An exposed leucine near the start of a helix marks the binding site on the target, a response regulator receiver domain-containing protein from Hyphomicrobiales. It belongs to a hydrophobic patch rimmed by acidic side chains. The partner is a 63-residue minibinder. All structures and effects on binding here are computed, not measured, and reflect how a structure prediction model judges the interface.

Target sequence: MVGGARGCKVLVVDDESLVVMLIEDMLGELGHEMTASAAHLDRALELARNHEFDLAILEINLAGKSIHPVARALKDRNIAFVFASGYDSSDILSEFEDTPIVGKPFEIERLAEAISRALSMNGRAI

Starting binder: MSPRERLEARLRQFEWLLAQAARRAGGRLSPEEVADRLERELRARLPQYGDDIDAFMRRVRAQ

Here is the predicted structure of the unmutated complex.
Amino acid sequence: MVGGARGCKVLVVDDESLVVMLIEDMLGELGHEMTASAAHLDRALELARNHEFDLAILEINLAGKSIHPVARALKDRNIAFVFASGYDSSDILSEFEDTPIVGKPFEIERLAEAISRALSMNGRAI
Amino acid sequence: MSPRERLEARLRQFEWLLAQAARRAGGRLSPEEVADRLERELRARLPQYGDDIDAFMRRVRAQ
Repeated sequence: MVGGARGCKVLVVDDESLVVMLIEDMLGELGHEMTASAAHLDRALELARNHEFDLAILEINLAGKSIHPVARALKDRNIAFVFASGYDSSDILSEFEDTPIVGKPFEIERLAEAISRALSMNGRAI
Repeated sequence: MSPRERLEARLRQFEWLLAQAARRAGGRLSPEEVADRLERELRARLPQYGDDIDAFMRRVRAQ
């Protein structure tokens, strides 16, 4: 079972370690906990398929590779996620057109809004 | 993405991270520590742009 609306266990996927640290700090301020992170597609896929968490934050362009296989794996498991969009935006497949996106640079309020929206779409109240 | 475009994208992201470090005073790393880590990463990944990195670091450290 997924945890409640507050106190989510979060996977963060981004190839820039300082971005991961910033997001971790923001998540803590929102009452969530980053419990896993990945900088490479292979590790992100393994986590998306096999590990327990409530929410994921996914960089769309992970070191030049598409995040869509990870997003698809999470969708198949009914795990909520948001995309983080960098300065070199890539097109989002139509399959994910309703997925919340937080655009870099972002503040904590924008992250909180995107998380709330993603959890709502998965039938969870915040 | 070309190597020049890759440099420019990384510099814009670094500016964001530096700004966040400065604004979030209680963060785990000071702005100086963030700048030092970002400089090391830039030089390791894009060594051919040493002059551009030098100019960028002079600008951000002159603040």

The patch comprises target L18, V19, M21 and L22, with E16 at one end and D25 and E29 at the other. Binder helix 1 lies across it and reaches the target loops bearing Y87 and K104 to E107, while helix 2 passes target L18 and E16. Each design is made from, and compared with, the best so far, called the parent sequence.

R28->W changes a binder loop arginine that rests on target M21, hydrogen-bonds to its backbone and forms salt bridges with E24 and D25. Under this mutation, predicted affinity goes up, and W28 joins the parent sequence. The indole lies against target M21, L22 and D25, and binder R24 gains a salt bridge to D25. Covering more of the hydrophobic patch seems to outweigh the lost charge pairs, especially with a neighbour taking over at D25.

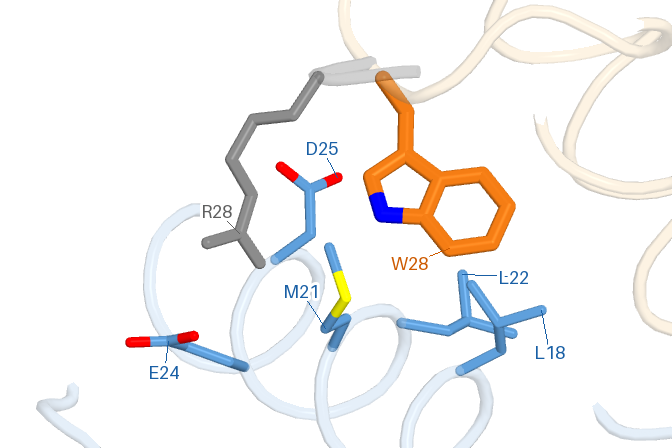
R28->W beside target M21, L22, E24 and D25, with the old side chain gray, the new one orange and target residues blue. Only one of the repeated predictions is pictured each time, with dashes for its possible hydrogen bonds; the text goes by what most predictions agree on, which may be fewer bonds.

R6->E, W16->R and D36->E come together. Binder R6 and D36 have no lasting target contact, whereas W16 in helix 1 nestles among target V19, L22, K104, P105 and F106 and hydrogen-bonds to the F106 backbone. Once all three are in place, the binder is predicted to bind far more loosely, and they are dropped. No reliable pose emerges. W16->R is the likeliest cause, since it puts a positive charge in a largely nonpolar niche beside a lysine, but it is not tested alone.

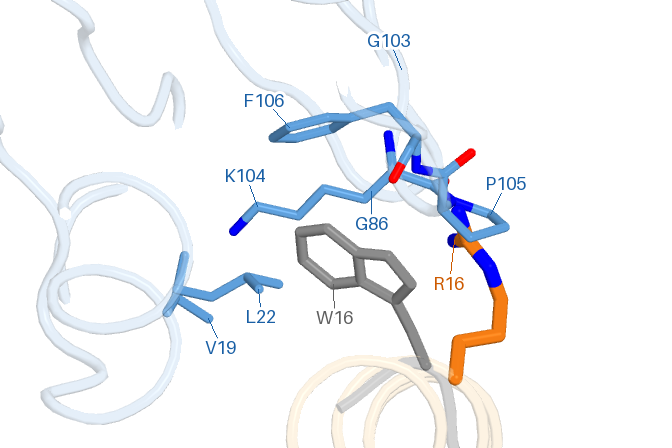
W16->R laid onto the earlier pose, among target V19, L22, K104, P105 and F106.

F14->W enlarges a helix 1 residue that only grazes target E16. By prediction it severely impairs binding, so F14 stays. The model cannot place this binder with confidence. So faint a contact does not explain the loss; the larger ring may disturb the binder's own packing.

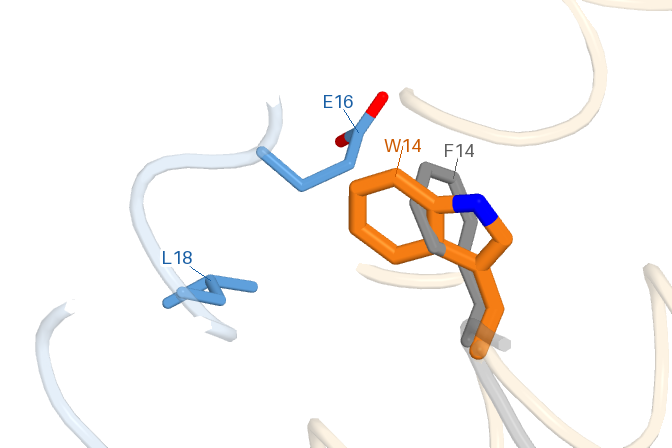
F14->W near target E16 and L18.

E41->D shortens a helix 2 acid that sits close to the like charge of target E16. Modelled binding holds about level, and the parent sequence keeps E41. The aspartate is still near E16, so any repulsion presumably persists.

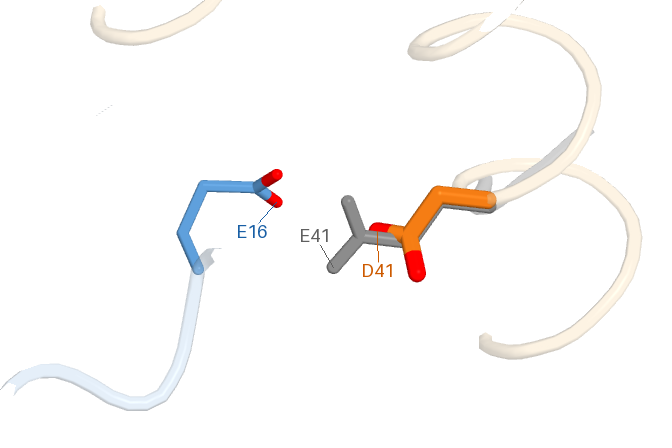
E41->D opposite target E16.

V34->I adds a carbon to a helix 2 residue that brushes target L18. Under V34->I, computed affinity goes down, and valine is retained. Isoleucine touches L18 just as lightly, so the contacts offer no explanation. Room within the binder may be limited here.

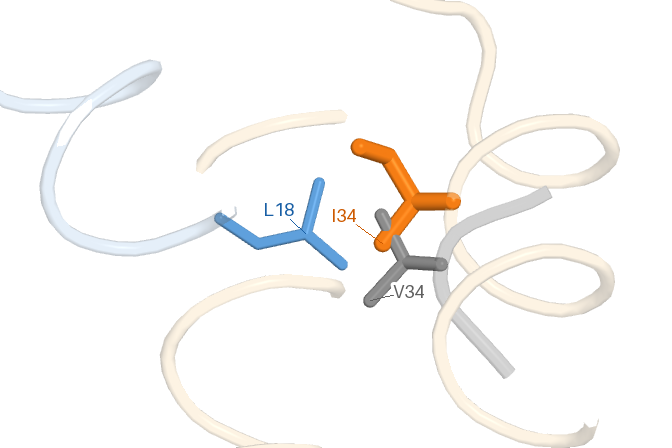
V34->I beside target L18.

L17->F and E41->K alter both helices. Binder L17 sits on target L18, V19 and L22, and E41 faces target E16. With the pair installed, the binder is expected to bind far more loosely, and neither is kept. Its position on the target becomes uncertain. Lysine should in principle suit a nearby acid, which casts suspicion on a rigid ring crowding the middle of the patch, but the two effects cannot be separated.

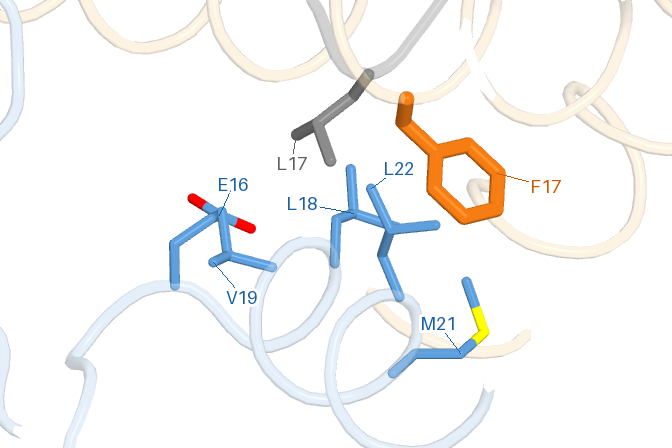
L17->F over target L18, V19 and L22.

R10->L, R37->M and E41->F make three charged binder residues hydrophobic. R10 in helix 1 pairs with target D15 and E16; in helix 2, R37 leans on target L18 and E41 neighbours E16. The set is predicted to impair binding greatly and is discarded. There is no dependable pose to inspect. Losing the salt bridges and presenting greasy groups to the acidic rim could both contribute.

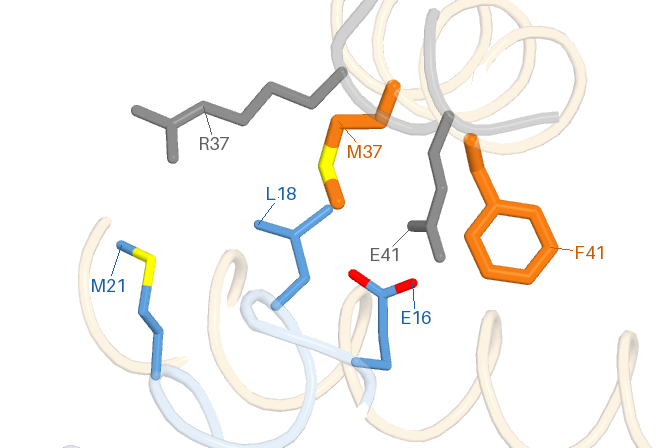
R37->M and E41->F laid onto the earlier pose, near target E16, L18 and M21.

L38->Y replaces a helix 2 leucine in contact with target L18. Predicted binding improves, and Y38 is carried forward. The tyrosine keeps L18 and also reaches target E16. A ring with a polar tip plausibly suits this border between hydrophobic patch and charged rim.

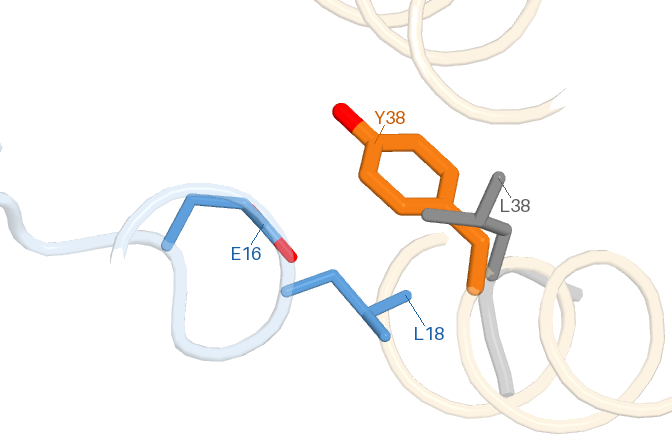
L38->Y beside target E16 and L18.

R12->M, G27->K and E41->D span the binder. R12 in helix 1 rests on target Y87, loop residue G27 skims target D25, and E41, still near target E16, now hydrogen-bonds to S17. Under these mutations, modelled affinity goes up, and all three enter the parent sequence. M12 stays on Y87, K27 hardly meets D25, and D41 remains near E16 without the S17 bond. These contacts do not account for the gain. Lysine might add a longer-range attraction to the acidic rim, and E41->D alone was neutral earlier, but no single mutation can be credited.

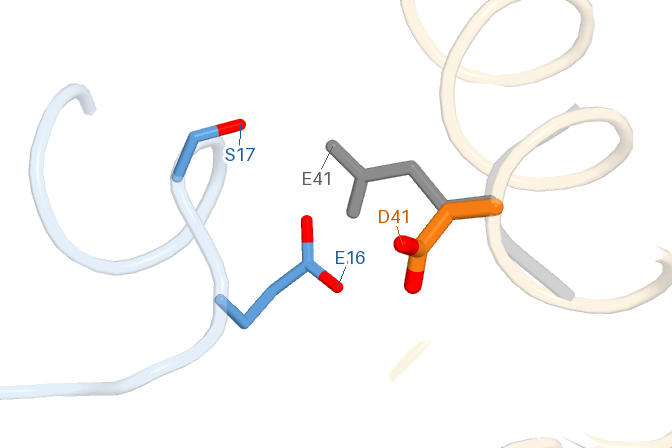
E41->D near target E16 and S17.

Q13->L removes a helix 1 amide that touches target V19 and hydrogen-bonds to K104. Once leucine is in place, the binder is predicted to bind much as before, so Q13 stays. L13 lies against target E16 and V19, and the added packing may roughly repay the lost hydrogen bond.

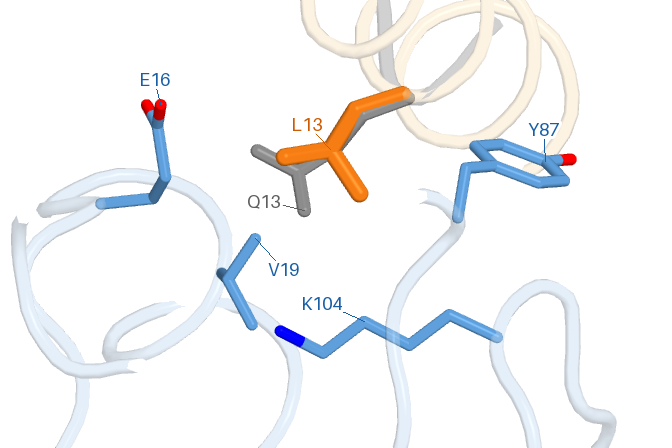
Q13->L among target E16, V19, Y87 and K104.

L29->F changes a binder loop residue lying on target M21. It makes little difference to computed binding and is not kept. The ring touches target L18 as well as M21, and binder V34 settles against L18. Extra contact at this edge apparently adds little.

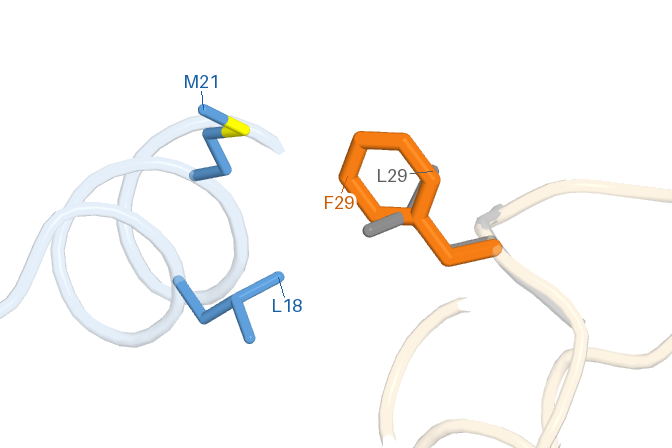
L29->F beside target L18 and M21.

R24->L, V34->N and R37->H are combined. Binder R24 in helix 1 lies along target L22 and bridges to D25 and E29; V34 grazes target L18, and R37 presses against it. Predicted binding worsens sharply, and the parent sequence stands. The model finds no convincing arrangement of the complex. The lost salt bridges are one plausible cause, and altered packing around L18 is another.

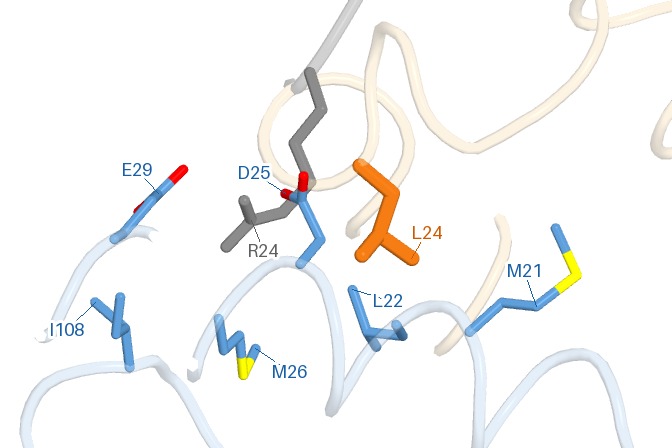
R24->L laid onto the earlier pose, near target L22, D25 and E29.

A9->V and V34->P change a helix 1 alanine that contacts target Y87 and the helix 2 valine at the fringe of target L18. Under the pair, expected affinity falls steeply, and both are rejected. The binder has no well-defined placement. Proline lacks the backbone NH that a helix uses and may distort helix 2, while branched valine may fit poorly against Y87.

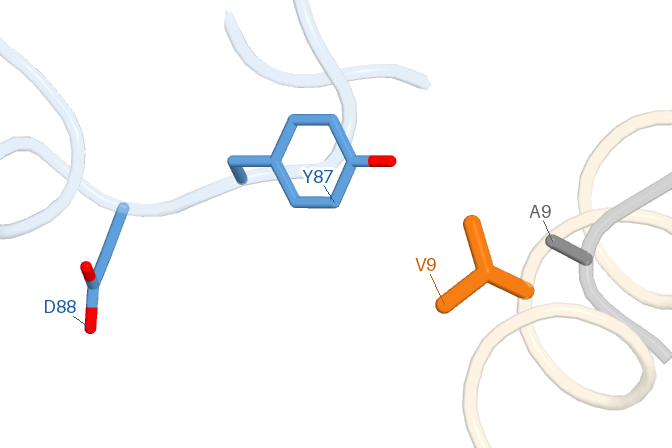
A9->V near target Y87 and D88.

V34->M puts a longer, flexible side chain at the same binder position, just within reach of target L18. With methionine there, the binder is modelled as binding far more loosely, and V34 remains. M34 does pack against L18, but binder R24 shifts its packing from target L22 to D25, and binder W28 loses a hydrogen bond to the target M21 backbone. Taken with the isoleucine result, this suggests that extra bulk here upsets the surrounding fit.

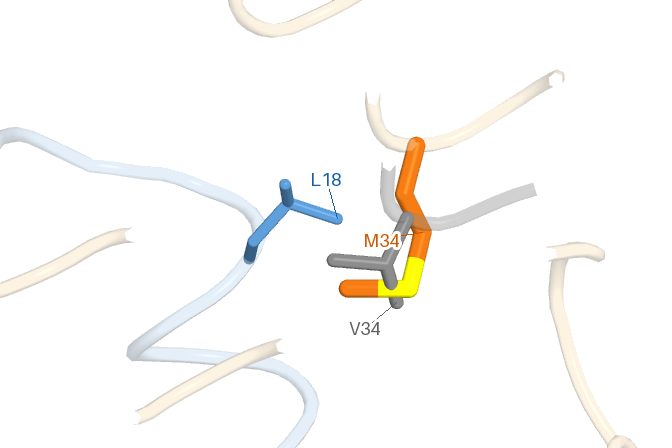
V34->M beside target L18.

R23->N, R24->H and R45->Y replace three binder arginines. In helix 1, R23 pairs with target E107, and R24 with D25 and E29 while touching L22. In helix 2, R45 holds target D15 by both side chain and backbone. The combination is predicted to impair binding heavily and is set aside. N23 and H24 make no stable contact, Y45 moves to target A63 and the G64 backbone, and binder W28 loses its hydrogen bond to target M21. Stripping salt bridges from both ends of the site is the likely cost.

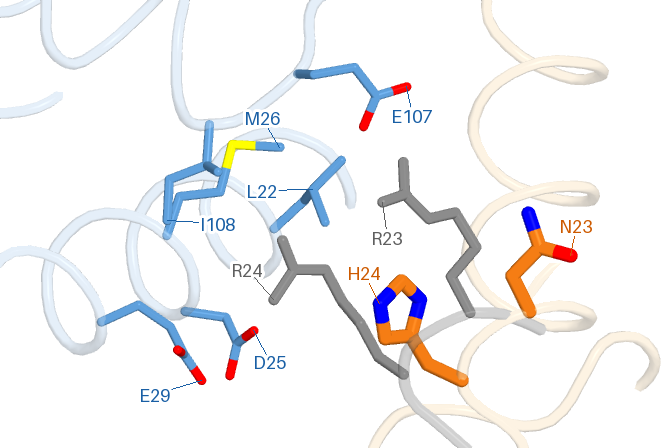
R24->H and R23->N near target L22, D25, E29 and E107.

M12->Q makes the helix 1 residue resting on target Y87 more polar. Computed binding holds roughly steady, and M12 is retained. Glutamine meets Y87 as methionine and arginine do, suggesting that various long, flexible side chains can supply this contact.

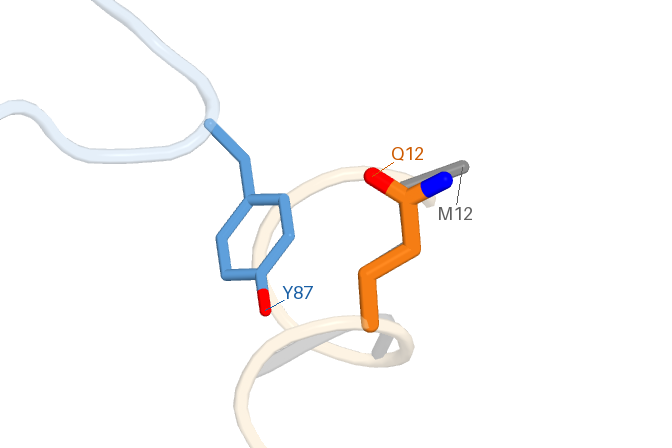
M12->Q beside target Y87.

L17->F, R23->N and D41->K alter the binder leucine on target L18, V19 and L22, the arginine paired with target E107, and the acid near target E16. Under these three, predicted affinity drops a long way, and none is kept. No trustworthy pose results. The design shares F17 and K41 with an earlier large loss, which points toward one or both without distinguishing them.

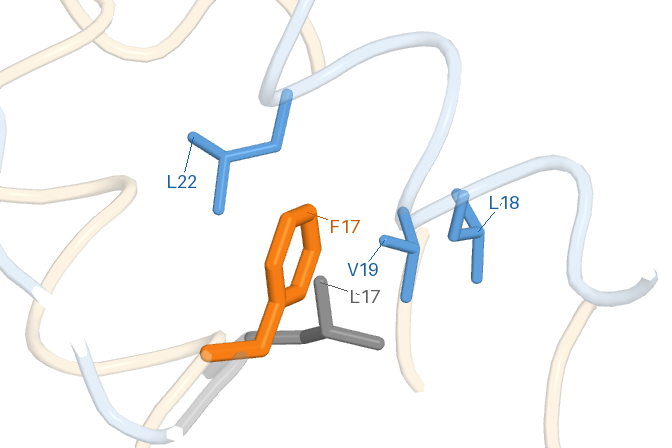
L17->F laid onto the earlier pose, over target L18, V19 and L22.

Q13->E and R24->K both lie in helix 1. Binder Q13 touches target V19 and hydrogen-bonds to K104, and R24 contacts target L22, D25 and E29. Once both are made, the binder is predicted to bind more tightly, and this becomes the parent sequence. E13 keeps V19 and forms a salt bridge with K104, despite sitting near target acids D14 and E59. K24 leaves L22 but preserves the bridges to D25 and E29. Elsewhere, binder R45 gains a salt bridge to target E16, binder D41 packs against E16, and binder M1 moves from target D88 to Y87. Binder M12 leaves Y87, and W28 loses its hydrogen bond to target M21. The new charge pairs may explain the gain, though neither mutation is tested alone.

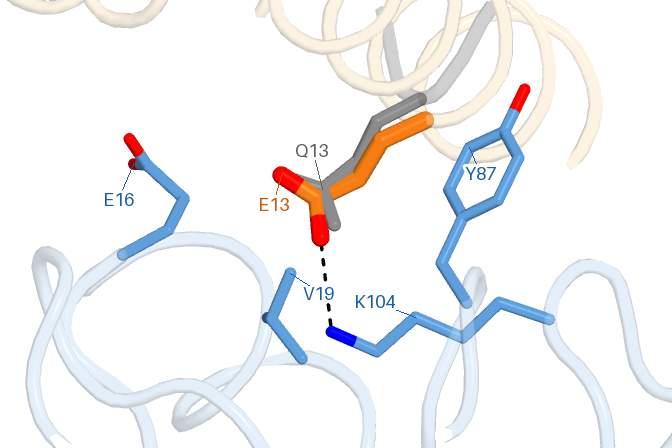
Q13->E among target E16, V19, Y87 and K104.

This design is the best overall, carrying R12->M, Q13->E, R24->K, G27->K, R28->W, L38->Y and E41->D. It is predicted to bind far better than the starting binder, and its interface is modelled with confidence.

Final binder: MSPRERLEARLMEFEWLLAQAARKAGKWLSPEEVADRYERDLRARLPQYGDDIDAFMRRVRAQ

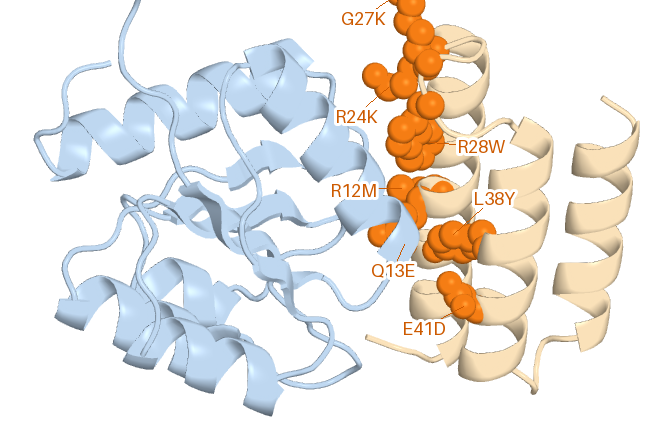
The final complex, with the target pale blue, the binder pale orange and side chains that differ from the start as orange spheres.

For this target, the predictions favor a closely fitted hydrophobic centre with positive charges at both ends. Binder W16 fills the niche between target V19, L22 and the K104 to F106 loop, and binder L17 covers target L18, V19 and L22. Aromatic residues at the margins have the clearest support, each from a single mutation: binder W28 over target M21 and L22, and binder Y38 across target L18 and E16. Binder R10 and R45 meet the acidic D15 and E16 end of the site, and lysine or arginine at binder position 24 meets target D25 and E29. A glutamate at binder position 13 can pair with target K104, although its predicted benefit is seen only together with K24.

The binder tolerates methionine or glutamine at 12, leucine or phenylalanine at 29, and either acid at 41. The predictions argue against enlarging binder F14 or V34, even though both scarcely reach the target. On the weaker evidence of combined mutations, they also disfavor arginine at 16, phenylalanine at 17 together with lysine at 41, proline at 34, and removing the basic side chains that face the target's acidic rim.